Biochemist: The target is a bacterial HepT-like domain-containing protein.

Target sequence: MIMIPNGEKEVYRYLRQAIHDEMSFLEGLCKEIEPVIAKAERADQEDLVIYSRAAGSILHDFYTGIERIFQAISKHLDGGLPKGERWHIELLESMAESRRTRPQVISADLKEELKEYLGFRHLFRNIYGIELKWDKLKDLLLRLRESIWEEFRKTLEQFDDFLHEMLEKNEEKRLEGRAPDDRDSGSSGSI

Starting minibinder: SRAALRRQYRRQDEAVLERMRAEAREHAASPEDYRRRMQEVAESEEFYRRAEELVFGDEDEEER

Predicted structure:
Amino acid sequence: MIMIPNGEKEVYRYLRQAIHDEMSFLEGLCKEIEPVIAKAERADQEDLVIYSRAAGSILHDFYTGIERIFQAISKHLDGGLPKGERWHIELLESMAESRRTRPQVISADLKEELKEYLGFRHLFRNIYGIELKWDKLKDLLLRLRESIWEEFRKTLEQFDDFLHEMLEKNEEKRLEGRAPDDRDSGSSGSI
Amino acid sequence: SRAALRRQYRRQDEAVLERMRAEAREHAASPEDYRRRMQEVAESEEFYRRAEELVFGDEDEEER
């Protein structure tokens, strides 16, 4: 849609705020990774279960947080959430697609990386965190800390730029739709 | 056990895939829609397989 009604303008503002708030939470979550790894590396083997549970929680909350962002985008820009039993996978896939209403949110490469975190989250919900292996969790945490978080942060900043541009286009179209006489006369029309 | 949990979760994922196949057979609007639905099944199957391998891969080869 080229023109954006006022209701859609409020959607873009809402999304920018929602993304900002969740990214702040996720940044704080990602800062917990290094201390957990450092303590686990110094722990006796019998204590690794404690850090494995902490890692599982971080990884679960990480994907849950980015999924909240994706849900907000899908709900407000894509016409709703995917339906069906595989909606989590469909939601992630849709974020790597351009739509008539928005560009892709993440690259295809980042989508494939995030599938591993969704896969972990999928099974984590059905496991009591017992018998999580530290080595596998550590690998996920390291990749998140070393590259995936920065890639995600960057792509969400680019998406926020898109949202900002849409707000600016909406304001330009409102001004172009008004006769110059209305603006010059200080029309007291409905507010 | 981990092996029992792995089999339980595999059965759950397989049940989802089978329901998707049934929906494709019974409700696809056209041959093209059927093929699209079956491609989605294949993609989900690969996703579930990789998730299982990520969480259980090394341990299942050591099942006793």

Structural biologist: All structures and binding effects here are computed, not measured.

Biochemist: Does changing binder Ala22 to Arg favour binding? The alanine, in helix 1, has no steady target contact.

Structural biologist: It is predicted to make little difference, so the baseline stays. Arginine finds no partner either, probably explaining the tie, though binder Phe56 gains contact with target Ile130.

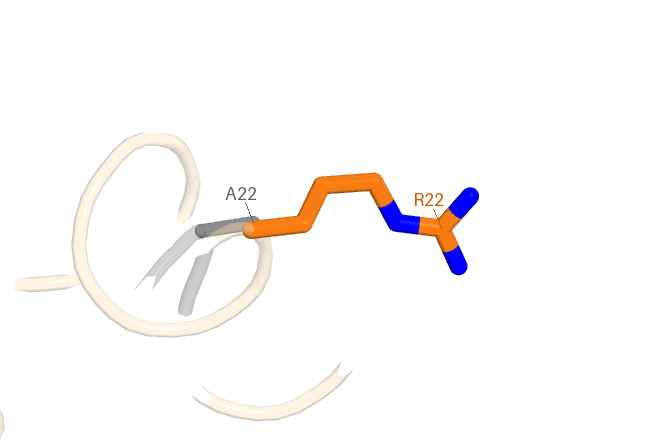
Ala22 to Arg, with no target residue near enough to draw; close-ups show old side chains gray, new ones orange and target residues blue. Each close-up shows one of several predicted models, with close polar atoms joined by dashes; the text goes by what most predictions agree on, which may be fewer bonds.

Biochemist: Do Val16 to Tyr, Met20 to Val and Asp58 to Tyr loosen the hold? They originally meet the target's Glu85, Arg86 and Lys136, respectively.

Structural biologist: Yes, greatly in the prediction, with no reliable pose. Tyrosine cannot keep Asp58's salt bridge, but the helix 1 substitutions could matter too.

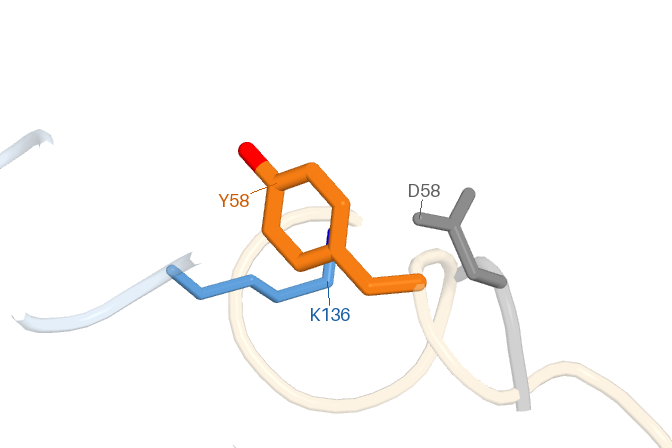
Asp58 to Tyr, overlaid on the baseline pose, with target Lys136.

Biochemist: Are Arg2 to Lys, Tyr9 to Trp, Phe47 to Val and Glu59 to Ser worse than the baseline? Arg2 and Tyr9 hydrogen-bond to the target backbone at Glu131 and Asn126. Phe47 covers target Ile89, Leu118 and Gly119, and Glu59 touches target Lys133.

Structural biologist: Yes, predicted binding is far worse, and placement is uncertain. Resizing both aromatic residues may spoil the fit.

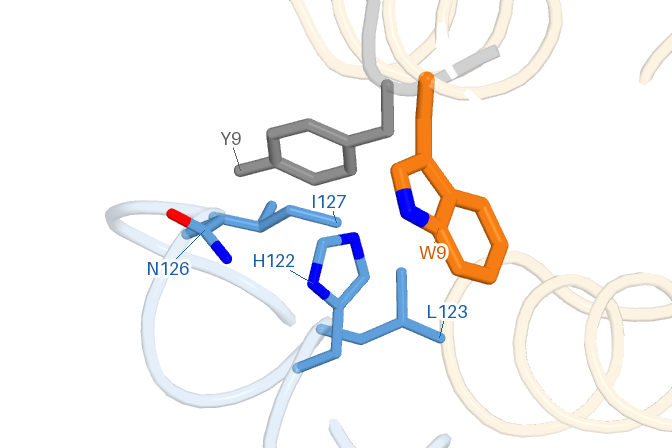
Tyr9 to Trp, with target His122, Leu123, Asn126 and Ile127.

Biochemist: Rank Tyr9 to Met, Arg19 to Ile and Ala51 to Met against the baseline. Tyr9 also lies against target Leu123 and Ile127, Arg19 pairs with target Glu85, and Ala51 faces target Gly119.

Structural biologist: The baseline is predicted to be much stronger. The variant docks unconvincingly, perhaps because it sacrifices a hydrogen bond and a salt bridge while crowding the glycine.

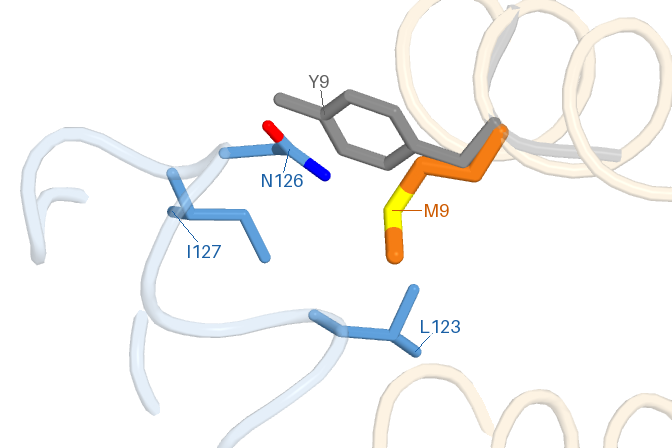
Tyr9 to Met, overlaid on the baseline pose, with target Leu123, Asn126 and Ile127.

Biochemist: Comment on Glu52 to Val in helix 2, where the glutamate grazes target Leu123.

Structural biologist: Predicted binding hardly changes, and the baseline stands. Valine also just brushes Leu123, suggesting a peripheral position, although a few contacts elsewhere lapse.

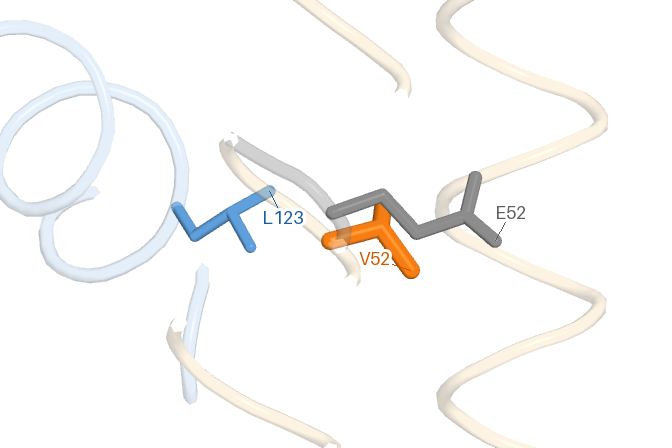
Glu52 to Val, with target Leu123.

Biochemist: Do Arg19 to Tyr, Ser44 to Met, Phe47 to Tyr and Glu53 to Ala reduce the hold? Arg19 and Phe47 keep their original partners, Ser44 hydrogen-bonds to target Arg86, and Glu53 skims target Lys136.

Structural biologist: Yes, the computed hold drops sharply, with no trustworthy pose. Losing polar links to target Glu85 and Arg86 may contribute.

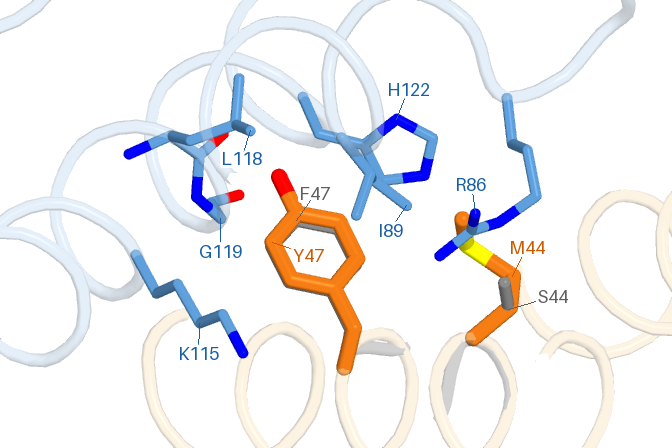
Phe47 to Tyr and Ser44 to Met, overlaid on the baseline pose, with target Arg86, Ile89 and Leu118.

Biochemist: Is Phe47 to Leu alone worse? The ring sits in helix 2, against target Ile89, Leu118 and Gly119.

Structural biologist: Yes, far worse by prediction, with no settled placement. Leucine is hydrophobic too, so shape probably matters here. This position could also have hurt the earlier combinations that changed it.

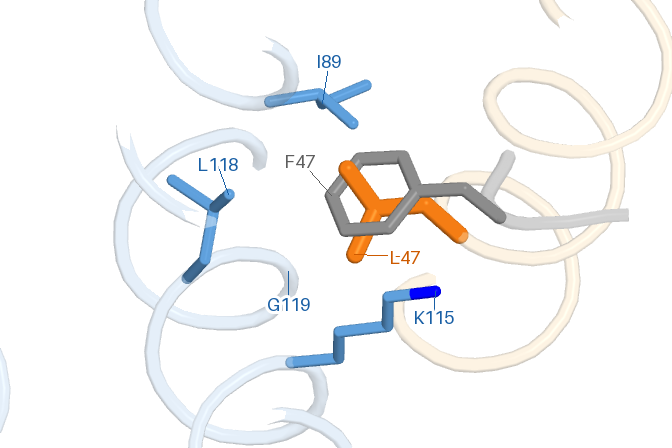
Phe47 to Leu, with target Ile89, Lys115, Leu118 and Gly119.

Biochemist: Rank Tyr9 to Phe, Asp13 to Met, Leu54 to Phe and Val55 to Leu against the baseline. Tyr9 and Asp13 hydrogen-bond to target Asn126 and His122, while Leu54 and Val55 share target Phe120.

Structural biologist: The baseline leads widely in predicted binding, and the variant's pose is doubtful. Lost hydrogen bonding or crowding at Phe120 could be responsible.

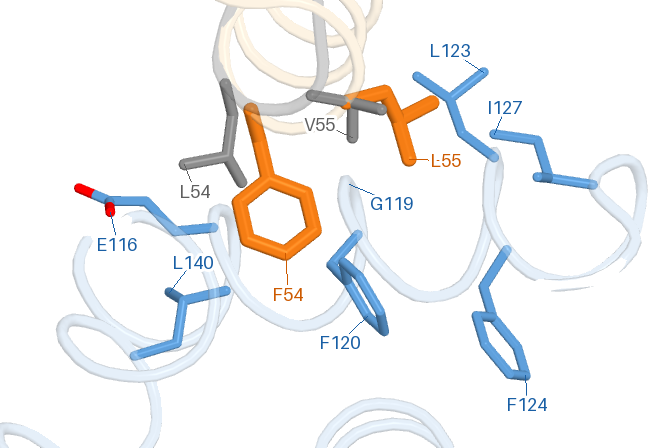
Leu54 to Phe and Val55 to Leu, overlaid on the baseline pose, with target Glu116, Phe120 and Leu123.

Biochemist: Do Ser44 to Gly, Ala51 to Met, Leu54 to Val and Asp58 to Tyr favour binding? Their present target partners include Arg86, Gly119, Phe120 and Lys136, respectively.

Structural biologist: They strongly disfavour predicted binding, leaving no dependable pose. Glycine can destabilise a helix and methionine may crowd Gly119, but neither is tested alone.

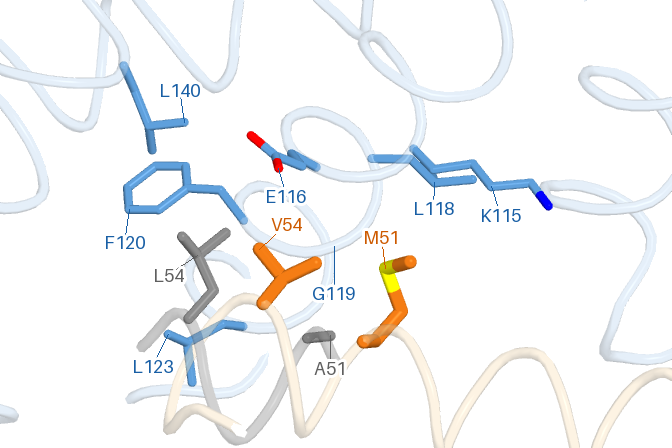
Leu54 to Val and Ala51 to Met, with target Glu116, Gly119 and Phe120.

Biochemist: Do Phe47 to Ile, Leu54 to Phe and Glu59 to Asp weaken the grip? The originals contact the target's Ile89 patch, Glu116 and Phe120, and Lys133, respectively.

Structural biologist: Yes, the modelled grip is far weaker and the docking unclear. Isoleucine may share leucine's difficulty at position 47.

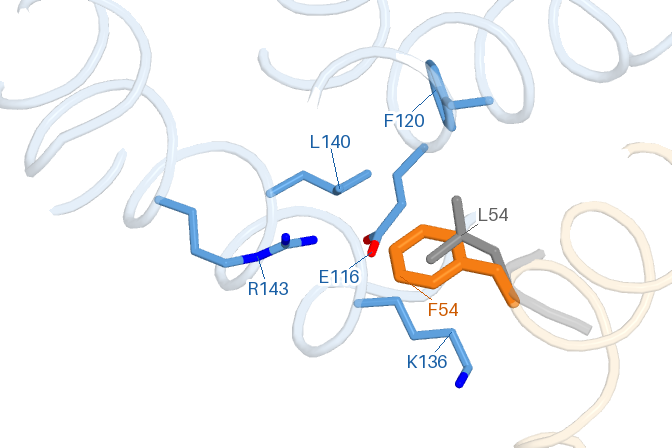
Leu54 to Phe, overlaid on the baseline pose, with target Glu116, Phe120 and Leu140.

Biochemist: Is Phe47 to Pro, again replacing the ring against target Ile89, Leu118 and Gly119, worse than the baseline?

Structural biologist: No, it is predicted to be better and becomes the baseline. Proline touches target Lys115. Binder Leu5 gains target Ile127, Tyr9 gains target His122, and Asp13 forms a salt bridge with target Arg86. Binder Ser44 loses its hydrogen bond, but Glu40 no longer sits near the like-charged target Glu90. Proline often bends helices, so it may reseat the binder in a way the other replacements cannot.

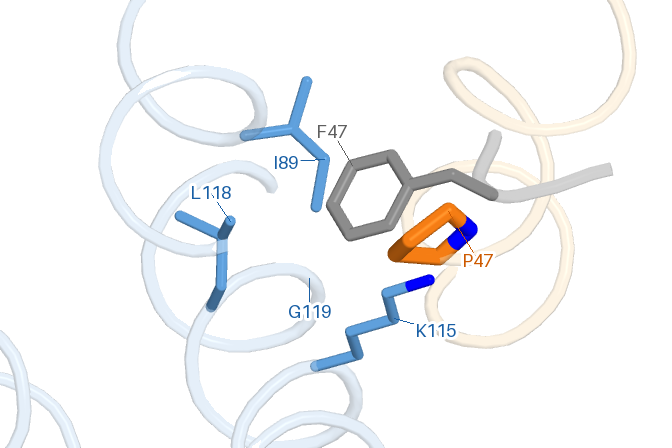
Phe47 to Pro, with target Ile89, Lys115, Leu118 and Gly119.

Biochemist: Rank Ala51 to Gly, Val55 to Thr and Asp58 to Gly against this baseline. Ala51 and Val55 now both touch target Leu123, and Asp58 pairs with target Lys136.

Structural biologist: The baseline is predicted to bind far more strongly, and the variant has no clear pose. Less hydrophobic contact and a floppier backbone are plausible causes.

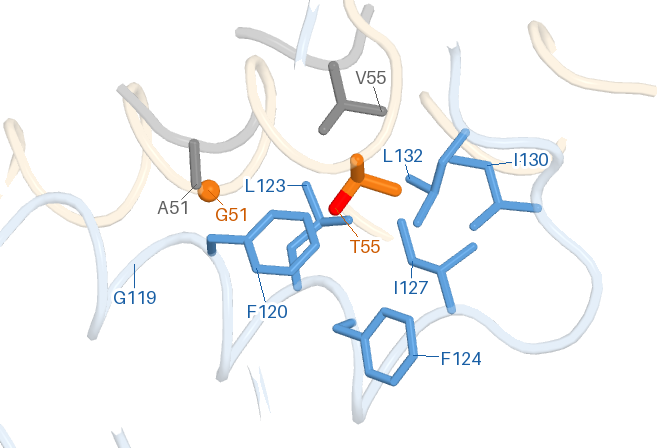
Val55 to Thr and Ala51 to Gly, overlaid on the baseline pose, with target Gly119, Phe120 and Leu123.

Biochemist: Comment on Glu45 to Arg, Tyr48 to Trp, Arg50 to Lys and Phe56 to Leu. Glu45 and Arg50 form salt bridges with target Arg86 and Glu116. Tyr48 meets target Arg86 and His122, and Phe56 meets target Ile127 and Ile130.

Structural biologist: Together they heavily disfavour computed binding, and placement is unreliable. One suspect is the positive charge introduced beside target Arg86.

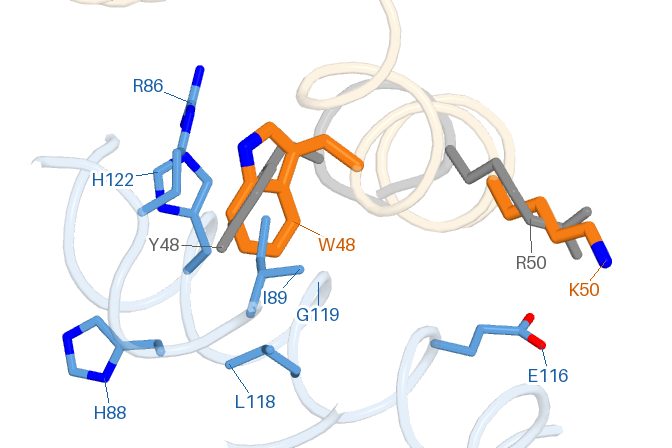
Tyr48 to Trp and Arg50 to Lys, with target Arg86, Glu116 and His122.

Biochemist: Do Asp13 to Asn, Arg37 to Met and Glu59 to Asp reduce the hold? Only Asp13 has steady target partners, Arg86 and His122.

Structural biologist: No, the predicted hold is firmer, making this the baseline. Asn13 hydrogen-bonds to Arg86, while binder Tyr9 takes over the bond to His122. Met37 makes no steady contact, and Asp59 grazes target Lys133. The rearranged hydrogen bonds may help, though credit belongs to the group.

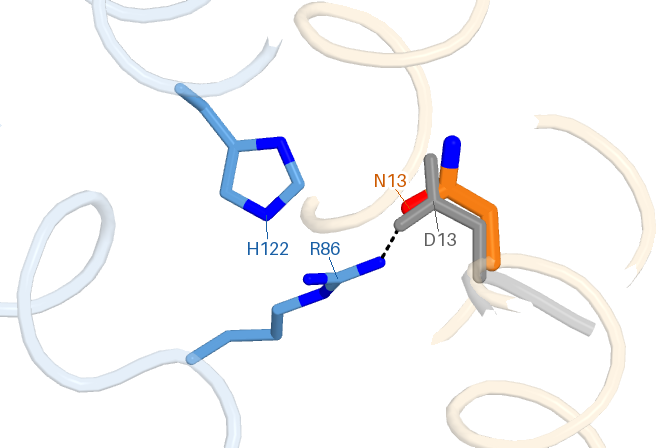
Asp13 to Asn, with target Arg86 and His122.

Biochemist: Are Arg2 to Glu, Leu5 to Met, Arg50 to Asn and Leu54 to Met worse? Arg2 bonds to target Glu131's backbone near Lys133, and Leu5 covers target Ile127 and Ile130. Arg50 brushes target Glu116, and Leu54 touches target Leu140.

Structural biologist: Yes, predicted binding is much worse, without a credible pose. Glutamate might suit Lys133, but cannot donate arginine's hydrogen bond, which may matter more.

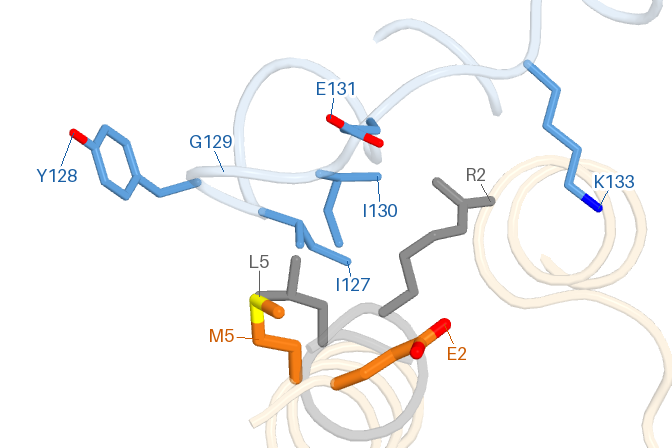
Leu5 to Met and Arg2 to Glu, with target Ile127, Ile130, Glu131 and Lys133.

Biochemist: Rank Leu5 to Arg, Met20 to Glu, Ala51 to Lys and Phe56 to His against the baseline. Leu5 and Phe56 share target Ile127 and Ile130, Met20 lies along target Glu85 and Arg86, and Ala51 meets target Gly119 and Leu123.

Structural biologist: The baseline is far stronger in the prediction, and the variant's docking is unresolved. Burying charged or polar groups against hydrophobic surfaces is probably costly.

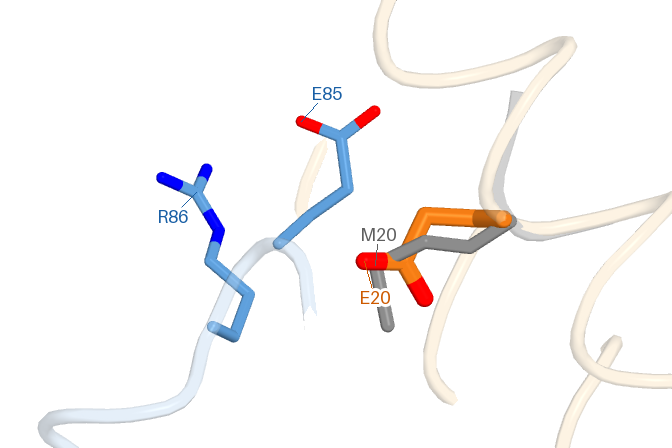
Met20 to Glu, overlaid on the baseline pose, with target Glu85 and Arg86.

Biochemist: Do Gln12 to Leu, Ala22 to Arg, Val41 to Ala and Glu61 to Asp favour binding? Gln12 skims target Asn126, and the others lack steady target contacts.

Structural biologist: They favour predicted binding and are kept. Leu12 rests against Asn126, while the others still have no partners. Binder Gln8 gains target Ile127 and Tyr48 gains target Leu118, although Asp58 loses its salt bridge. Closer packing by leucine is a plausible, unisolated cause.

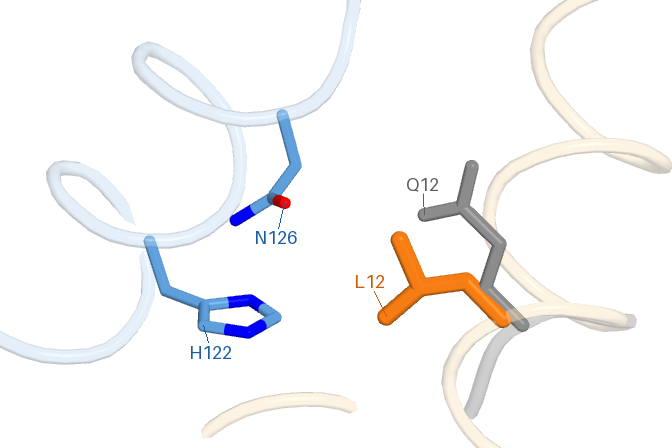
Gln12 to Leu, with target His122 and Asn126.

Biochemist: Which design is best overall, and what does this target want?

Structural biologist: That variant, predicted to bind far better than the start, with a confident interface. It carries Leu12, Asn13, Arg22, Met37, Ala41, Pro47, Asp59 and Asp61.

Final sequence: SRAALRRQYRRLNEAVLERMRREAREHAASPEDYRRMMQEAAESEEPYRRAEELVFGDDDDEER

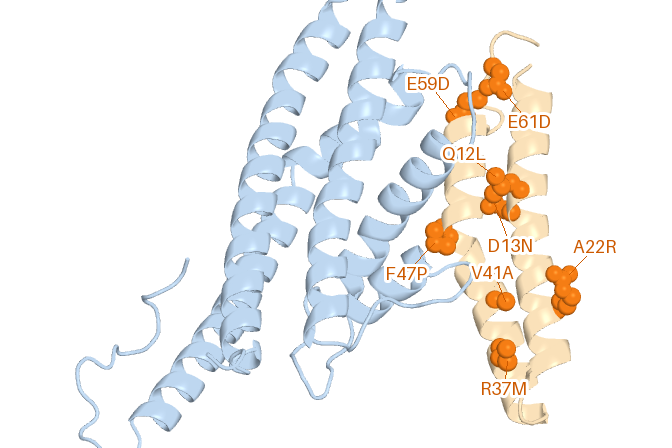
The final complex, target pale blue and binder pale orange, with changed side chains as orange spheres.

Structural biologist: The predictions favour hydrophobic cover over the target's Phe120, Leu123, Ile127, Ile130 and Leu140, supplied by binder Leu5, Tyr9, Leu54, Val55 and Phe56. Small Ala51 fits opposite target Gly119, and Tyr48 lies against target Leu118 and His122. Proline is preferred at binder position 47, the only improvement isolated to one substitution.

Around that core, they favour complementary polar groups: binder Arg2 for the target's Glu131 backbone, Tyr9 for His122, Asn13 and Glu45 for Arg86, Arg19 for Glu85, and Arg50 for Glu116.

They disfavour leucine at binder position 47. More tentatively, since these substitutions come only in groups, they argue against bulk at 51, charges on the hydrophobic face and positive charge beside target Arg86.